The target is a putative acetyltransferase from Fructilactobacillus fructivorans.

Target sequence: MWKVKKFSQLTLDELFKIYQLRCEVFVVEQKITLQDIDDNDKKVWHLFLVDDDNQIICYGRIYEQTNYVTFGRIVVKRDHRGNHLGKNLVENIMNLIADKYPKKEIRIEAQKYVEDLYTSFNFVPTGGIFLEGGVEHIKMKHQPFIK

Starting minibinder: GINFAAFDFSELSGEEAFEEFMEQMKDEFEYAGEDERHDLAAEFFTRFFAIQRALAESGDFDFSGFVSESAREFFKAMRQLFFGN

Predicted structure:
Amino acid sequence: MWKVKKFSQLTLDELFKIYQLRCEVFVVEQKITLQDIDDNDKKVWHLFLVDDDNQIICYGRIYEQTNYVTFGRIVVKRDHRGNHLGKNLVENIMNLIADKYPKKEIRIEAQKYVEDLYTSFNFVPTGGIFLEGGVEHIKMKHQPFIK
Amino acid sequence: GINFAAFDFSELSGEEAFEEFMEQMKDEFEYAGEDERHDLAAEFFTRFFAIQRALAESGDFDFSGFVSESAREFFKAMRQLFFGN
């Protein structure tokens, strides 16, 4: 079951499970040295998938900036990969953006190894490769859903 | 060395610094009201990840084993504090 909540709408159980999932993937698995949790967590939409065992297995966060919308912290739990969940996660993010921010350009800083996924959603690169927390990233954009 | 907030942890091992953080967390939770719990939980997570980052940057090369184990201990303690389990 896909859920979309602001920070204040998250239950403590959901908050714990979201941060545990982000830690397991970004800090433990990927060894990213950035501060994963930041002040943006209080102003984003938290979008996540809850499985039949009440575990959070997919997560992303979406937030508006003055001239664009962005999303990040895109994660699928390690033992649930290979089931199209990464594509489904991006589909749900794009549906949310189409509903809430249809007239805004989308700008993301994607990890390089998932560039092809975002290209399949009609994102295009807008710059070269750069490092963030020791991991290669690429800037990409998507036109507004409504011009 | 490692330097956290108002106390100098530069002479502590990574394990000692983590244990001191865990005790500070329990003390702060004891004085928090129920209406502060959501924000307090987010604060404790933020501090935990800051400690993990500081330990990684100190050049402690046994970092990845420590990170996995300290994360398990941290989330277990958090669950115990906030849910009584």
């Amino acid at each position: 079951m896909w859920k979309v909540k602001k920070f204040s709408q998250l239950t403590l159980d959901e908050l714990f499970k979201i941060y545990q999932l982000r830690c397991e993937v970004f800090v433990v698995e990927q060894k990213i040295t950035l501060q994963d949790i930041d002040d943006n967590d209080k102003k984003v939409w938290h979008l996540f998938l809850v499985d039949d065992d009440n575990q959070i297995i997919c997560y992303g966060r979406i937030y508006e900036q003055t001239n664009y919308v962005t999303f990040g912290r895109i994660v699928v739990k390690r033992d649930h990969r290979g089931n199209h969940l990464g594509k489904n996660l991006v589909e749900n993010i794009m549906n949310l953006i189409a509903d809430k921010y249809p007239k805004k350009e989308i700008r993301i800083e994607a990890q390089k190894y998932v560039e092809d996924l975002y290209t399949s959603f009609n994102f295009v690169p807008t710059g070269g490769i750069f490092l963030e927390g020791g991991v290669e990233h690429i800037k990409m954009k998507h036109q507004p859903f409504i011009k | 060395g490692i330097n956290f907030a108002a106390f100098d942890f530069s002479e502590l091992s990574g394990e000692e610094a983590f244990e001191e953080f865990m005790e500070q967390m329990k003390d702060e939770f004891e004085y928090a009201g129920e209406d502060e719990r959501h924000d307090l939980a987010a604060e404790f997570f933020t501090r935990f990840f800051a400690i993990q980052r500081a330990l990684a940057e100190s050049g402690d090369f046994d970092f990845s084993g420590f990170v996995s184990e300290s994360a398990r201990e941290f989330f277990k303690a958090m669950r115990q504090l906030f849910f009584g389990n």

All structures and binding changes here were computed, not measured.

The F45D/R53H/F75P mutant was compared with the starting design, and its predicted binding was judged worse. Originally, binder F45 in helix 2 lay against target F16, Y19 and I37, binder R53 against target T33 and L34, and binder F75 in helix 3 against target Y19, Q20 and C23. The mutant could not be placed reliably on the target. A carboxylate among nonpolar side chains and a proline within a helix are both plausible causes. The starting design was kept.

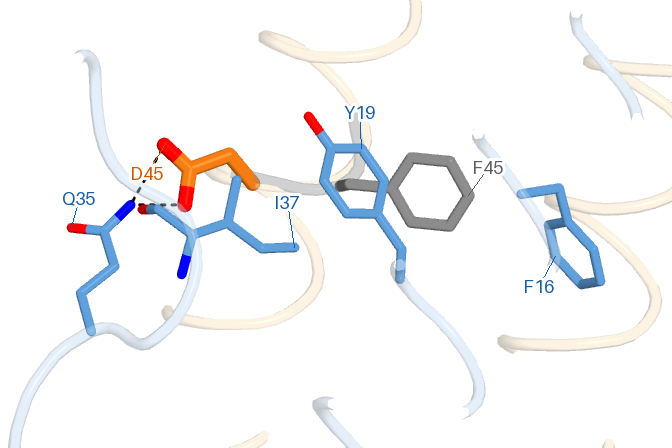
F45D beside target F16, Y19, Q35 and I37, with the old side chain gray, the new one orange and target residues blue. The close-ups each come from a single predicted structure, whose polar contacts are dashed; some don't hold up in repeat predictions, and the text doesn't count them.

F49Y/F75W was predicted to associate with the target about as readily as the starting design. Tyrosine at binder position 49, in helix 2, preserved the contacts with target C23, V27 and I37. Tryptophan at 75 still met target Q20 and C23, though no longer Y19. The larger rings seemed to be tolerated without adding anything, and neither was carried forward.

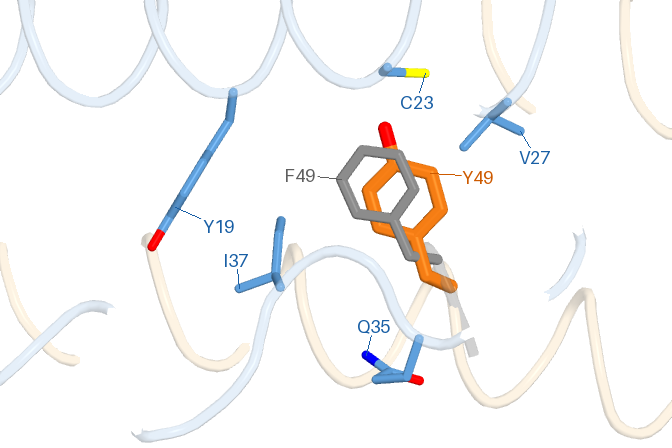
F49Y with target Y19, C23, V27, Q35 and I37.

When H38K was modeled, the complex was stabilized. The histidine, in helix 2, had hydrogen bonded to the backbone of target F7 and L10 and rested against F7, L12 and L15. Lysine gave up the leucine packing but kept those bonds and added another to the backbone of target S8. Its flexible, positively charged side chain probably suits this cluster of backbone carbonyls. H38K became the best design so far.

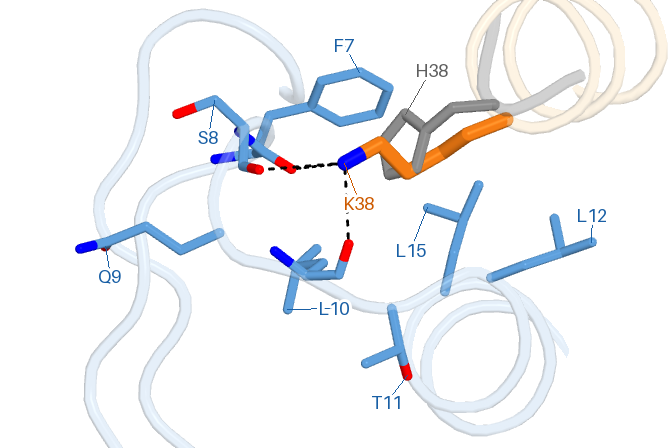
H38K with target F7, S8, L10, L12 and L15.

Set against the best design so far, F45R/A50N/M78V had far worse predicted binding. It replaced the ring of binder F45 with a charged group and shortened M78 in helix 3, both of which had covered target F16. Binder A50 had only grazed target Q35. No dependable arrangement of the complex emerged, so lost nonpolar packing around target F16 is only an inference. The mutant was dropped.

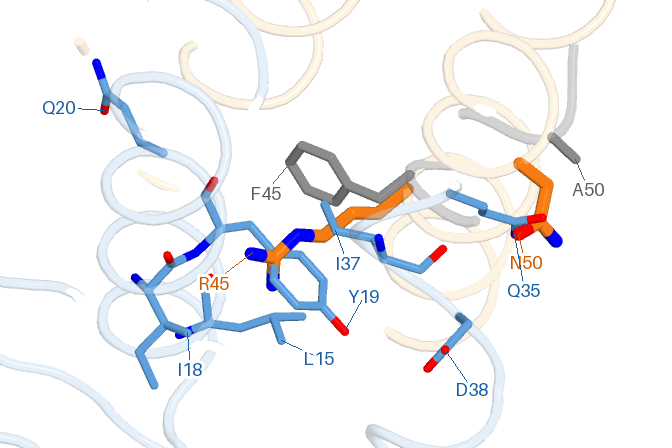
F45R and A50N superimposed on the earlier design's pose, near target Y19, Q20, Q35 and I37.

F45D/F49V was expected to associate far less readily and was discarded. These helix 2 phenylalanines had together spanned target F16, Y19, C23, V27 and I37. The mutant's position on the target was uncertain, but burying an aspartate is generally costly, and valine has much less reach than phenylalanine. Their effects could not be separated.

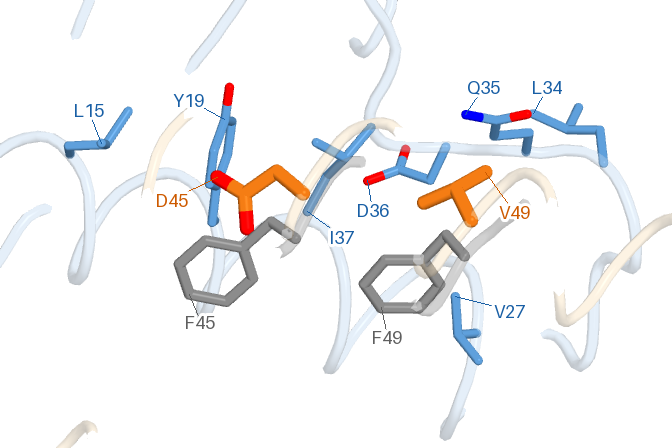
F49V and F45D overlaid on the earlier design's pose, with target Y19, V27, Q35 and I37.

Modeling D39E gave a more stable complex. Aspartate at this helix 2 position had only brushed target F7 and K42, whereas glutamate lay against target K42 and formed a salt bridge with it. The charge was unchanged, so the extra methylene probably supplied the reach needed to pair with the lysine. D39E was carried forward alongside H38K.

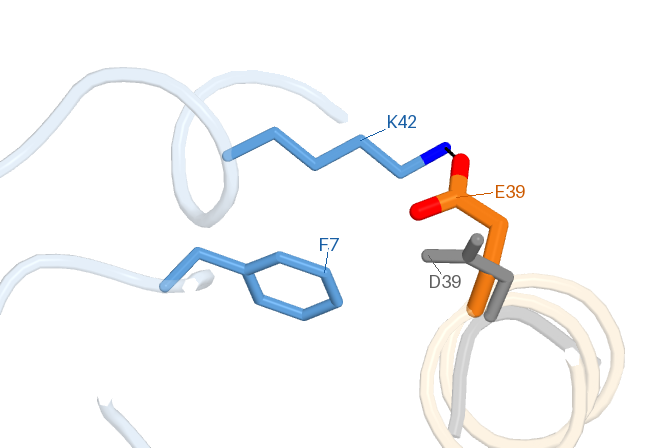
D39E with target F7 and K42.

The predicted binding of F49W/A50V/F75R was judged far worse than that of the best design so far, and it was rejected. Binder F49 had sat on target C23, V27 and I37, and binder F75 on target Y19, Q20 and C23, while A50 was peripheral. With no trustworthy model of the new interface, I can only suggest that tryptophan crowded its site or that arginine was a poor substitute for an aromatic face.

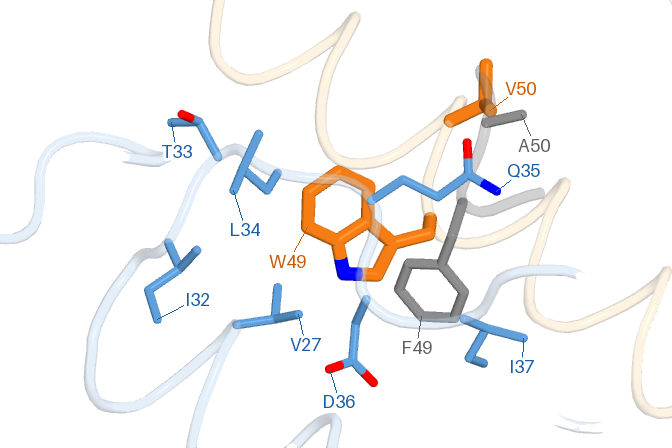
F49W and A50V with target V27, L34, Q35 and I37.

R37A/E39R/F49W/A56E was predicted to associate far less readily and was set aside. Along helix 2, R37 had been at the fringe of target L12, E39 had paired with target K42, and A56 had touched target T33. The new contacts could not be established. Arginine at 39 would be expected to repel the target lysine, and F49W again added bulk near target V27, but neither was tested alone.

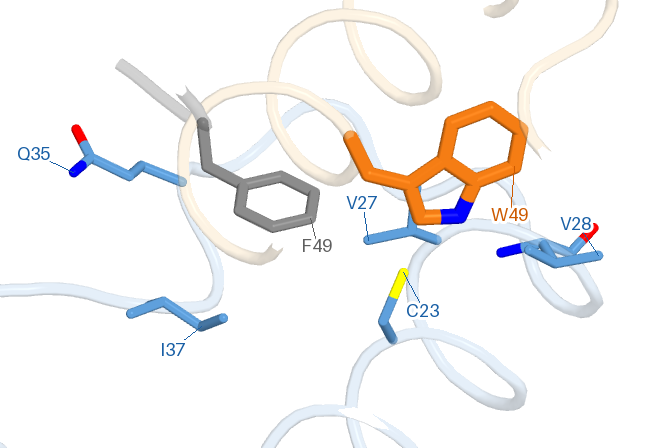
F49W placed on the earlier design's pose, with target C23, V27, V28, Q35 and I37.

When F63H/S68F/R79V was modeled, the complex was strongly destabilized. Of these helix 3 residues, R79 had done the most, lying on target F16 and hydrogen bonding to target Q20. Binder S68 had skimmed target V28, and F63 had no consistent target contact. No clear binding geometry was found, and the old contacts do not settle whether the interface or the binder's own fold suffered. None of the mutations was kept.

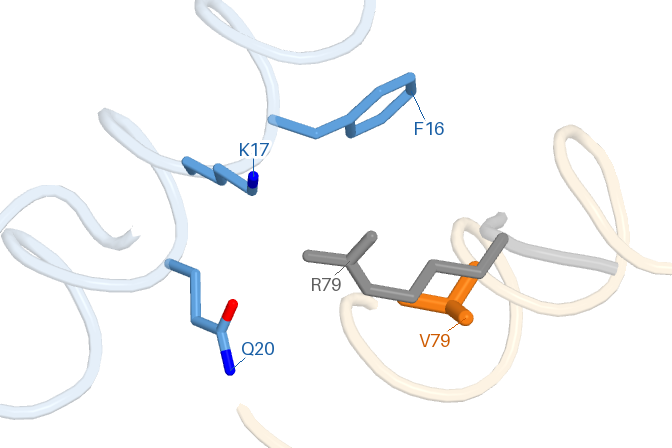
R79V with target F16, K17 and Q20.

A41L/F45Y/R53Q/V67F was weighed against the best design so far, and its predicted binding was worse. Binder L41 reached target L15 and Y19 as well as F16, Q53 hydrogen bonded to the backbone of target Q35, and F67 settled onto target C23 and V27. However, tyrosine at 45 lost the contact phenylalanine had made with target F16. Its hydroxyl may be unwelcome there, though the contacts, mostly gains, do not really explain the result. The mutant was not retained.

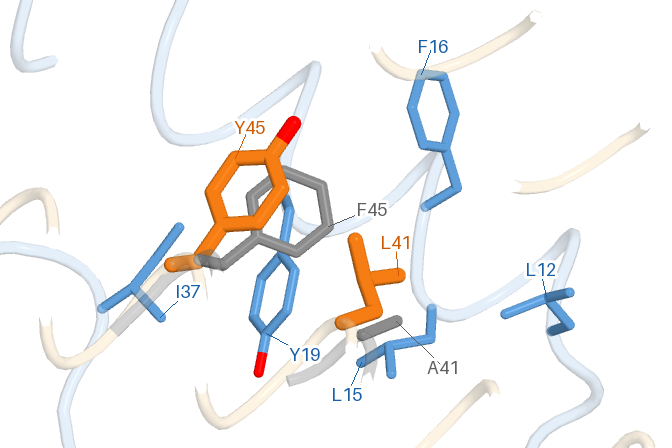
A41L and F45Y with target L12, L15, F16, Y19 and I37.

K38D/S68G/F83Q was expected to associate far less readily and was also left behind. It had no reliable placement, but each mutation carries a chemical risk. Aspartate cannot donate the hydrogen bonds that binder K38 gave to the backbone of target F7, S8 and L10. Glycine at 68 could loosen helix 3, and glutamine at 83 removed a ring that had covered target L12 and F16.

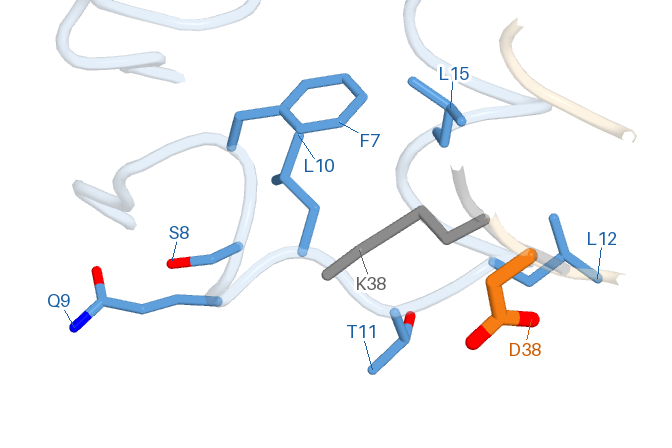
K38D with target F7, S8, L10, L12 and L15.

With F49I/F83Y, the modeled complex was stabilized. Isoleucine at 49 held on to target C23, V27 and I37 and added Q35, suggesting that this site needs a well-fitting nonpolar group rather than a ring as such. Tyrosine at 83 stayed on target F16 and exchanged packing on L12 for a hydrogen bond to D13. Elsewhere, binder F75 shifted from target Y19 to E24, and binder A41 lost touch with target F16. Both mutations were carried forward, their separate contributions unknown.

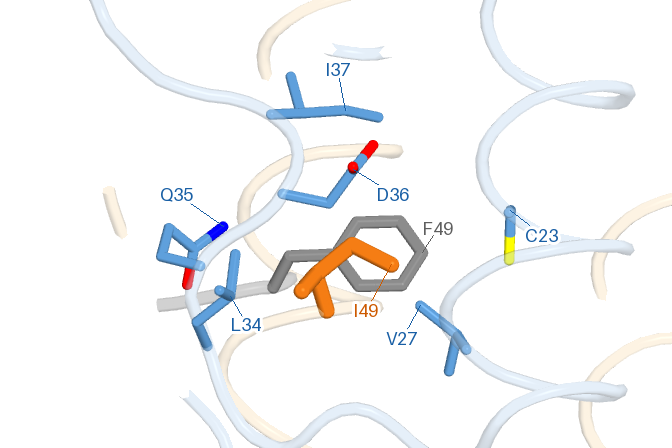
F49I with target C23, V27, Q35 and I37.

F75T was compared with this new best design, and its predicted binding was judged far worse. The phenylalanine had stretched across target Q20, C23 and E24, while threonine reached only Q20. New contacts from binder A41 to target F16 and from binder V67 to target V27 did not compensate. As a lone mutation, this was good evidence that position 75 needs a large side chain to cover the target helix. F75 stayed.

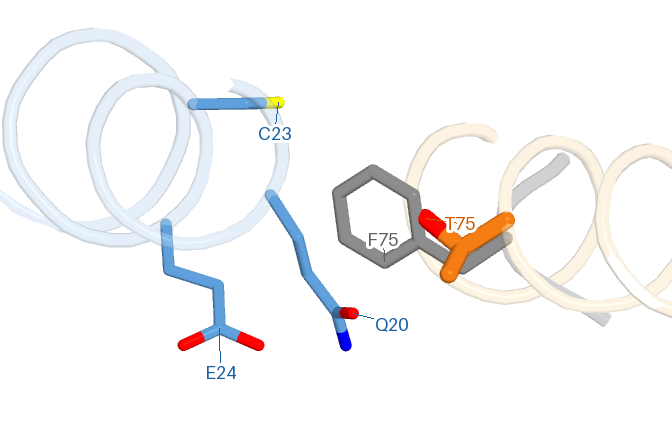
F75T with target Q20, C23 and E24.

A42T/T46Q/R53G was predicted to associate more readily than the best design so far. Where binder A42 had touched target F7, threonine leaned on target Y19 and hydrogen bonded to it. Glutamine at 46 kept its backbone hydrogen bond to target Q35, lay along Q35 and I37, and bonded to the backbone of I37. Glycine at 53 surrendered nearly all of the arginine's contacts with the target loop from T33 to Q35. The new polar contacts may have outweighed that loss, and the whole set was adopted.

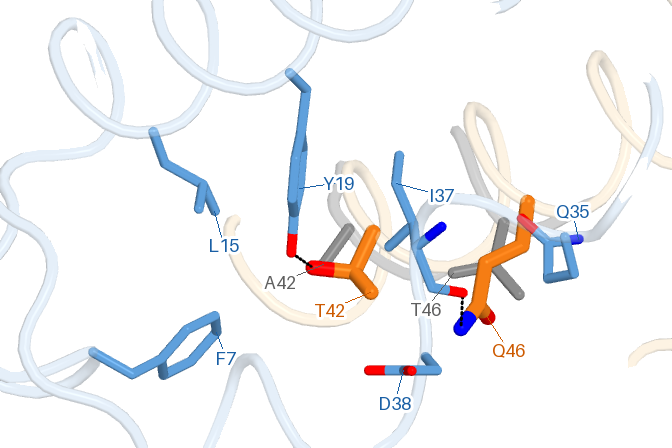
A42T and T46Q with target F7, Y19, Q35 and I37.

When A56R/S64D/Y83F was modeled, the complex was stabilized. Binder A56 and S64 had hardly reached the target. Arginine at 56 now rested on target T33 and hydrogen bonded to the backbone of K31, while aspartate at 64 lay against that same lysine, where its negative charge may help. Restoring F83 traded hydrogen bonding with target D13 for renewed packing on L12, so the tyrosine hydroxyl appeared dispensable. Binder R79 lost its bond to target Q20. This mutant became the best design so far.

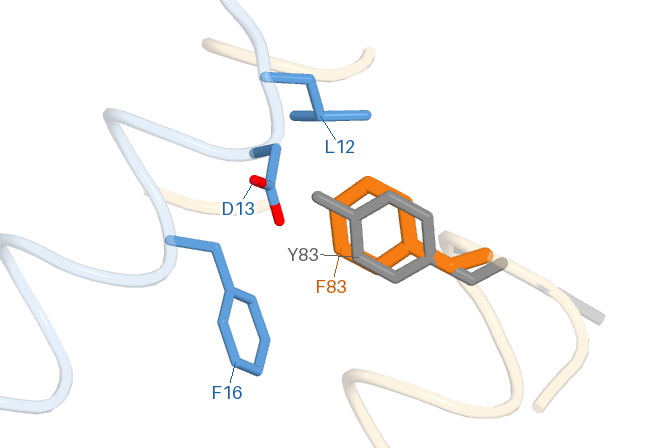
Y83F with target L12, D13 and F16.

The predicted binding of A71L was judged worse. Alanine at this helix 3 position had only just reached target V28, whereas leucine pressed against target C23, E24 and V28. Binder A41 and F82 gained contact with target F16, but binder V67 came away from target K31. The extra bulk may have nudged the helix out of a better fit, although the contacts alone do not show why. Alanine was retained.

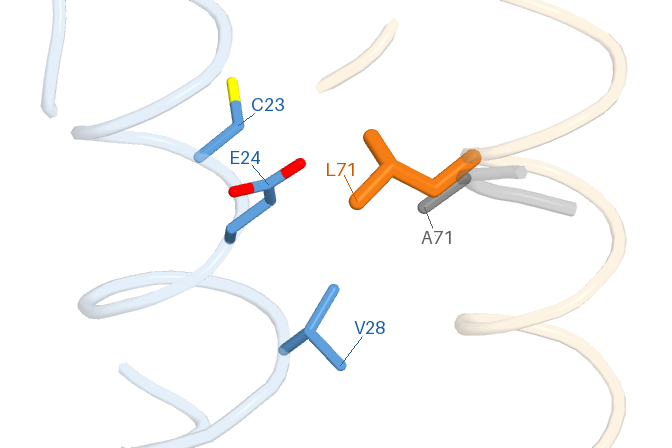
A71L with target C23, E24 and V28.

F45L/D64K/M78I/F82I was expected to associate far less readily and was rejected. Binder F45 had by now been touching target F16, Y19, Q20 and I37, with binder M78 on target F16 and binder F82 on target L12. The mutant could not be positioned with any certainty. Smaller or differently branched side chains may have left gaps despite being nonpolar, and lysine at 64 would have put a like charge beside target K31.

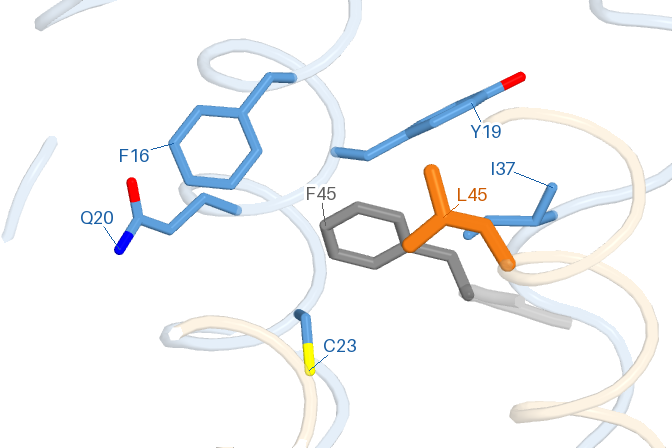
F45L with target F16, Y19, Q20, C23 and I37.

Modeling R37L/A41I/R79E/F82L gave a more stable complex. Leucine at binder position 37 kept the contact with target L12, and isoleucine at 41 reached target L15 and Y19, which alanine had not. Glutamate at 79 remained on target F16 but lost the arginine's salt bridge to target D13, while leucine at 82 moved from target L12 to F16. Better nonpolar coverage is a reasonable explanation, though no single mutation can be credited. All were kept.

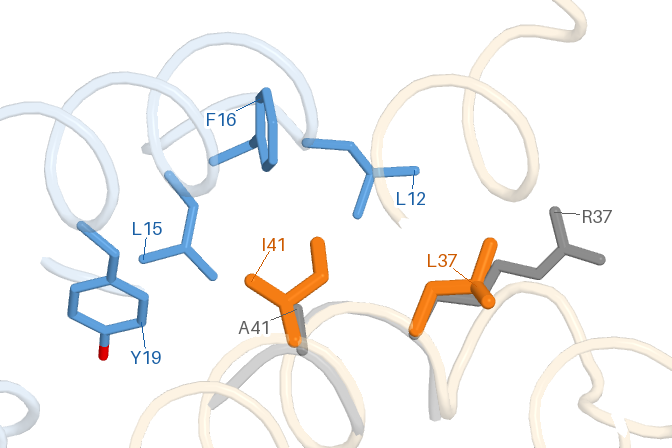
A41I and R37L with target L12, L15, F16 and Y19.

That mutant was the best overall, with a confidently modeled interface and far better predicted binding than the start. It carried R37L/H38K/D39E/A41I/A42T/T46Q/F49I/R53G/A56R/S64D/R79E/F82L.

Final sequence: GINFAAFDFSELSGEEAFEEFMEQMKDEFEYAGEDELKELITEFFQRFIAIQGALRESGDFDFDGFVSESAREFFKAMEQLLFGN

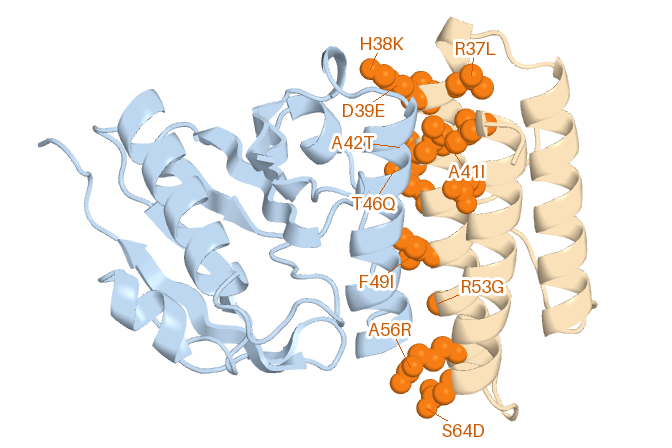
The whole final complex, with the target pale blue, the binder pale orange and side chains that differ from the start as orange spheres.

The predictions favor a binder whose helices 2 and 3 lay a nonpolar surface along the target helix from L12 to V28. At its center, they favor phenylalanine at binder position 45, against target F16, Y19 and I37, and a large aromatic at 75, over target Q20, C23 and E24. Position 49 accepts isoleucine, phenylalanine or tyrosine against target V27 and I37. Binder L37, I41, M78, L82 and F83 extend the cover over target L12, L15, F16 and Y19.

Around that core, the predictions favor polar side chains that can reach a specific partner. The clearest cases are lysine at 38 for the backbone of target F7, S8 and L10, and glutamate at 39 for target K42. Binder T42 against target Y19, Q46 against target Q35 and I37, and R56 and D64 near target K31 are supported only as parts of combined mutants.

The predictions argue directly against shrinking binder F75 to threonine or enlarging A71 to leucine. With less certainty, since other mutations came along, they also disfavor replacing F45, reversing the charge at 38, 39 or 64, putting tryptophan at 49, and putting proline or arginine at 75.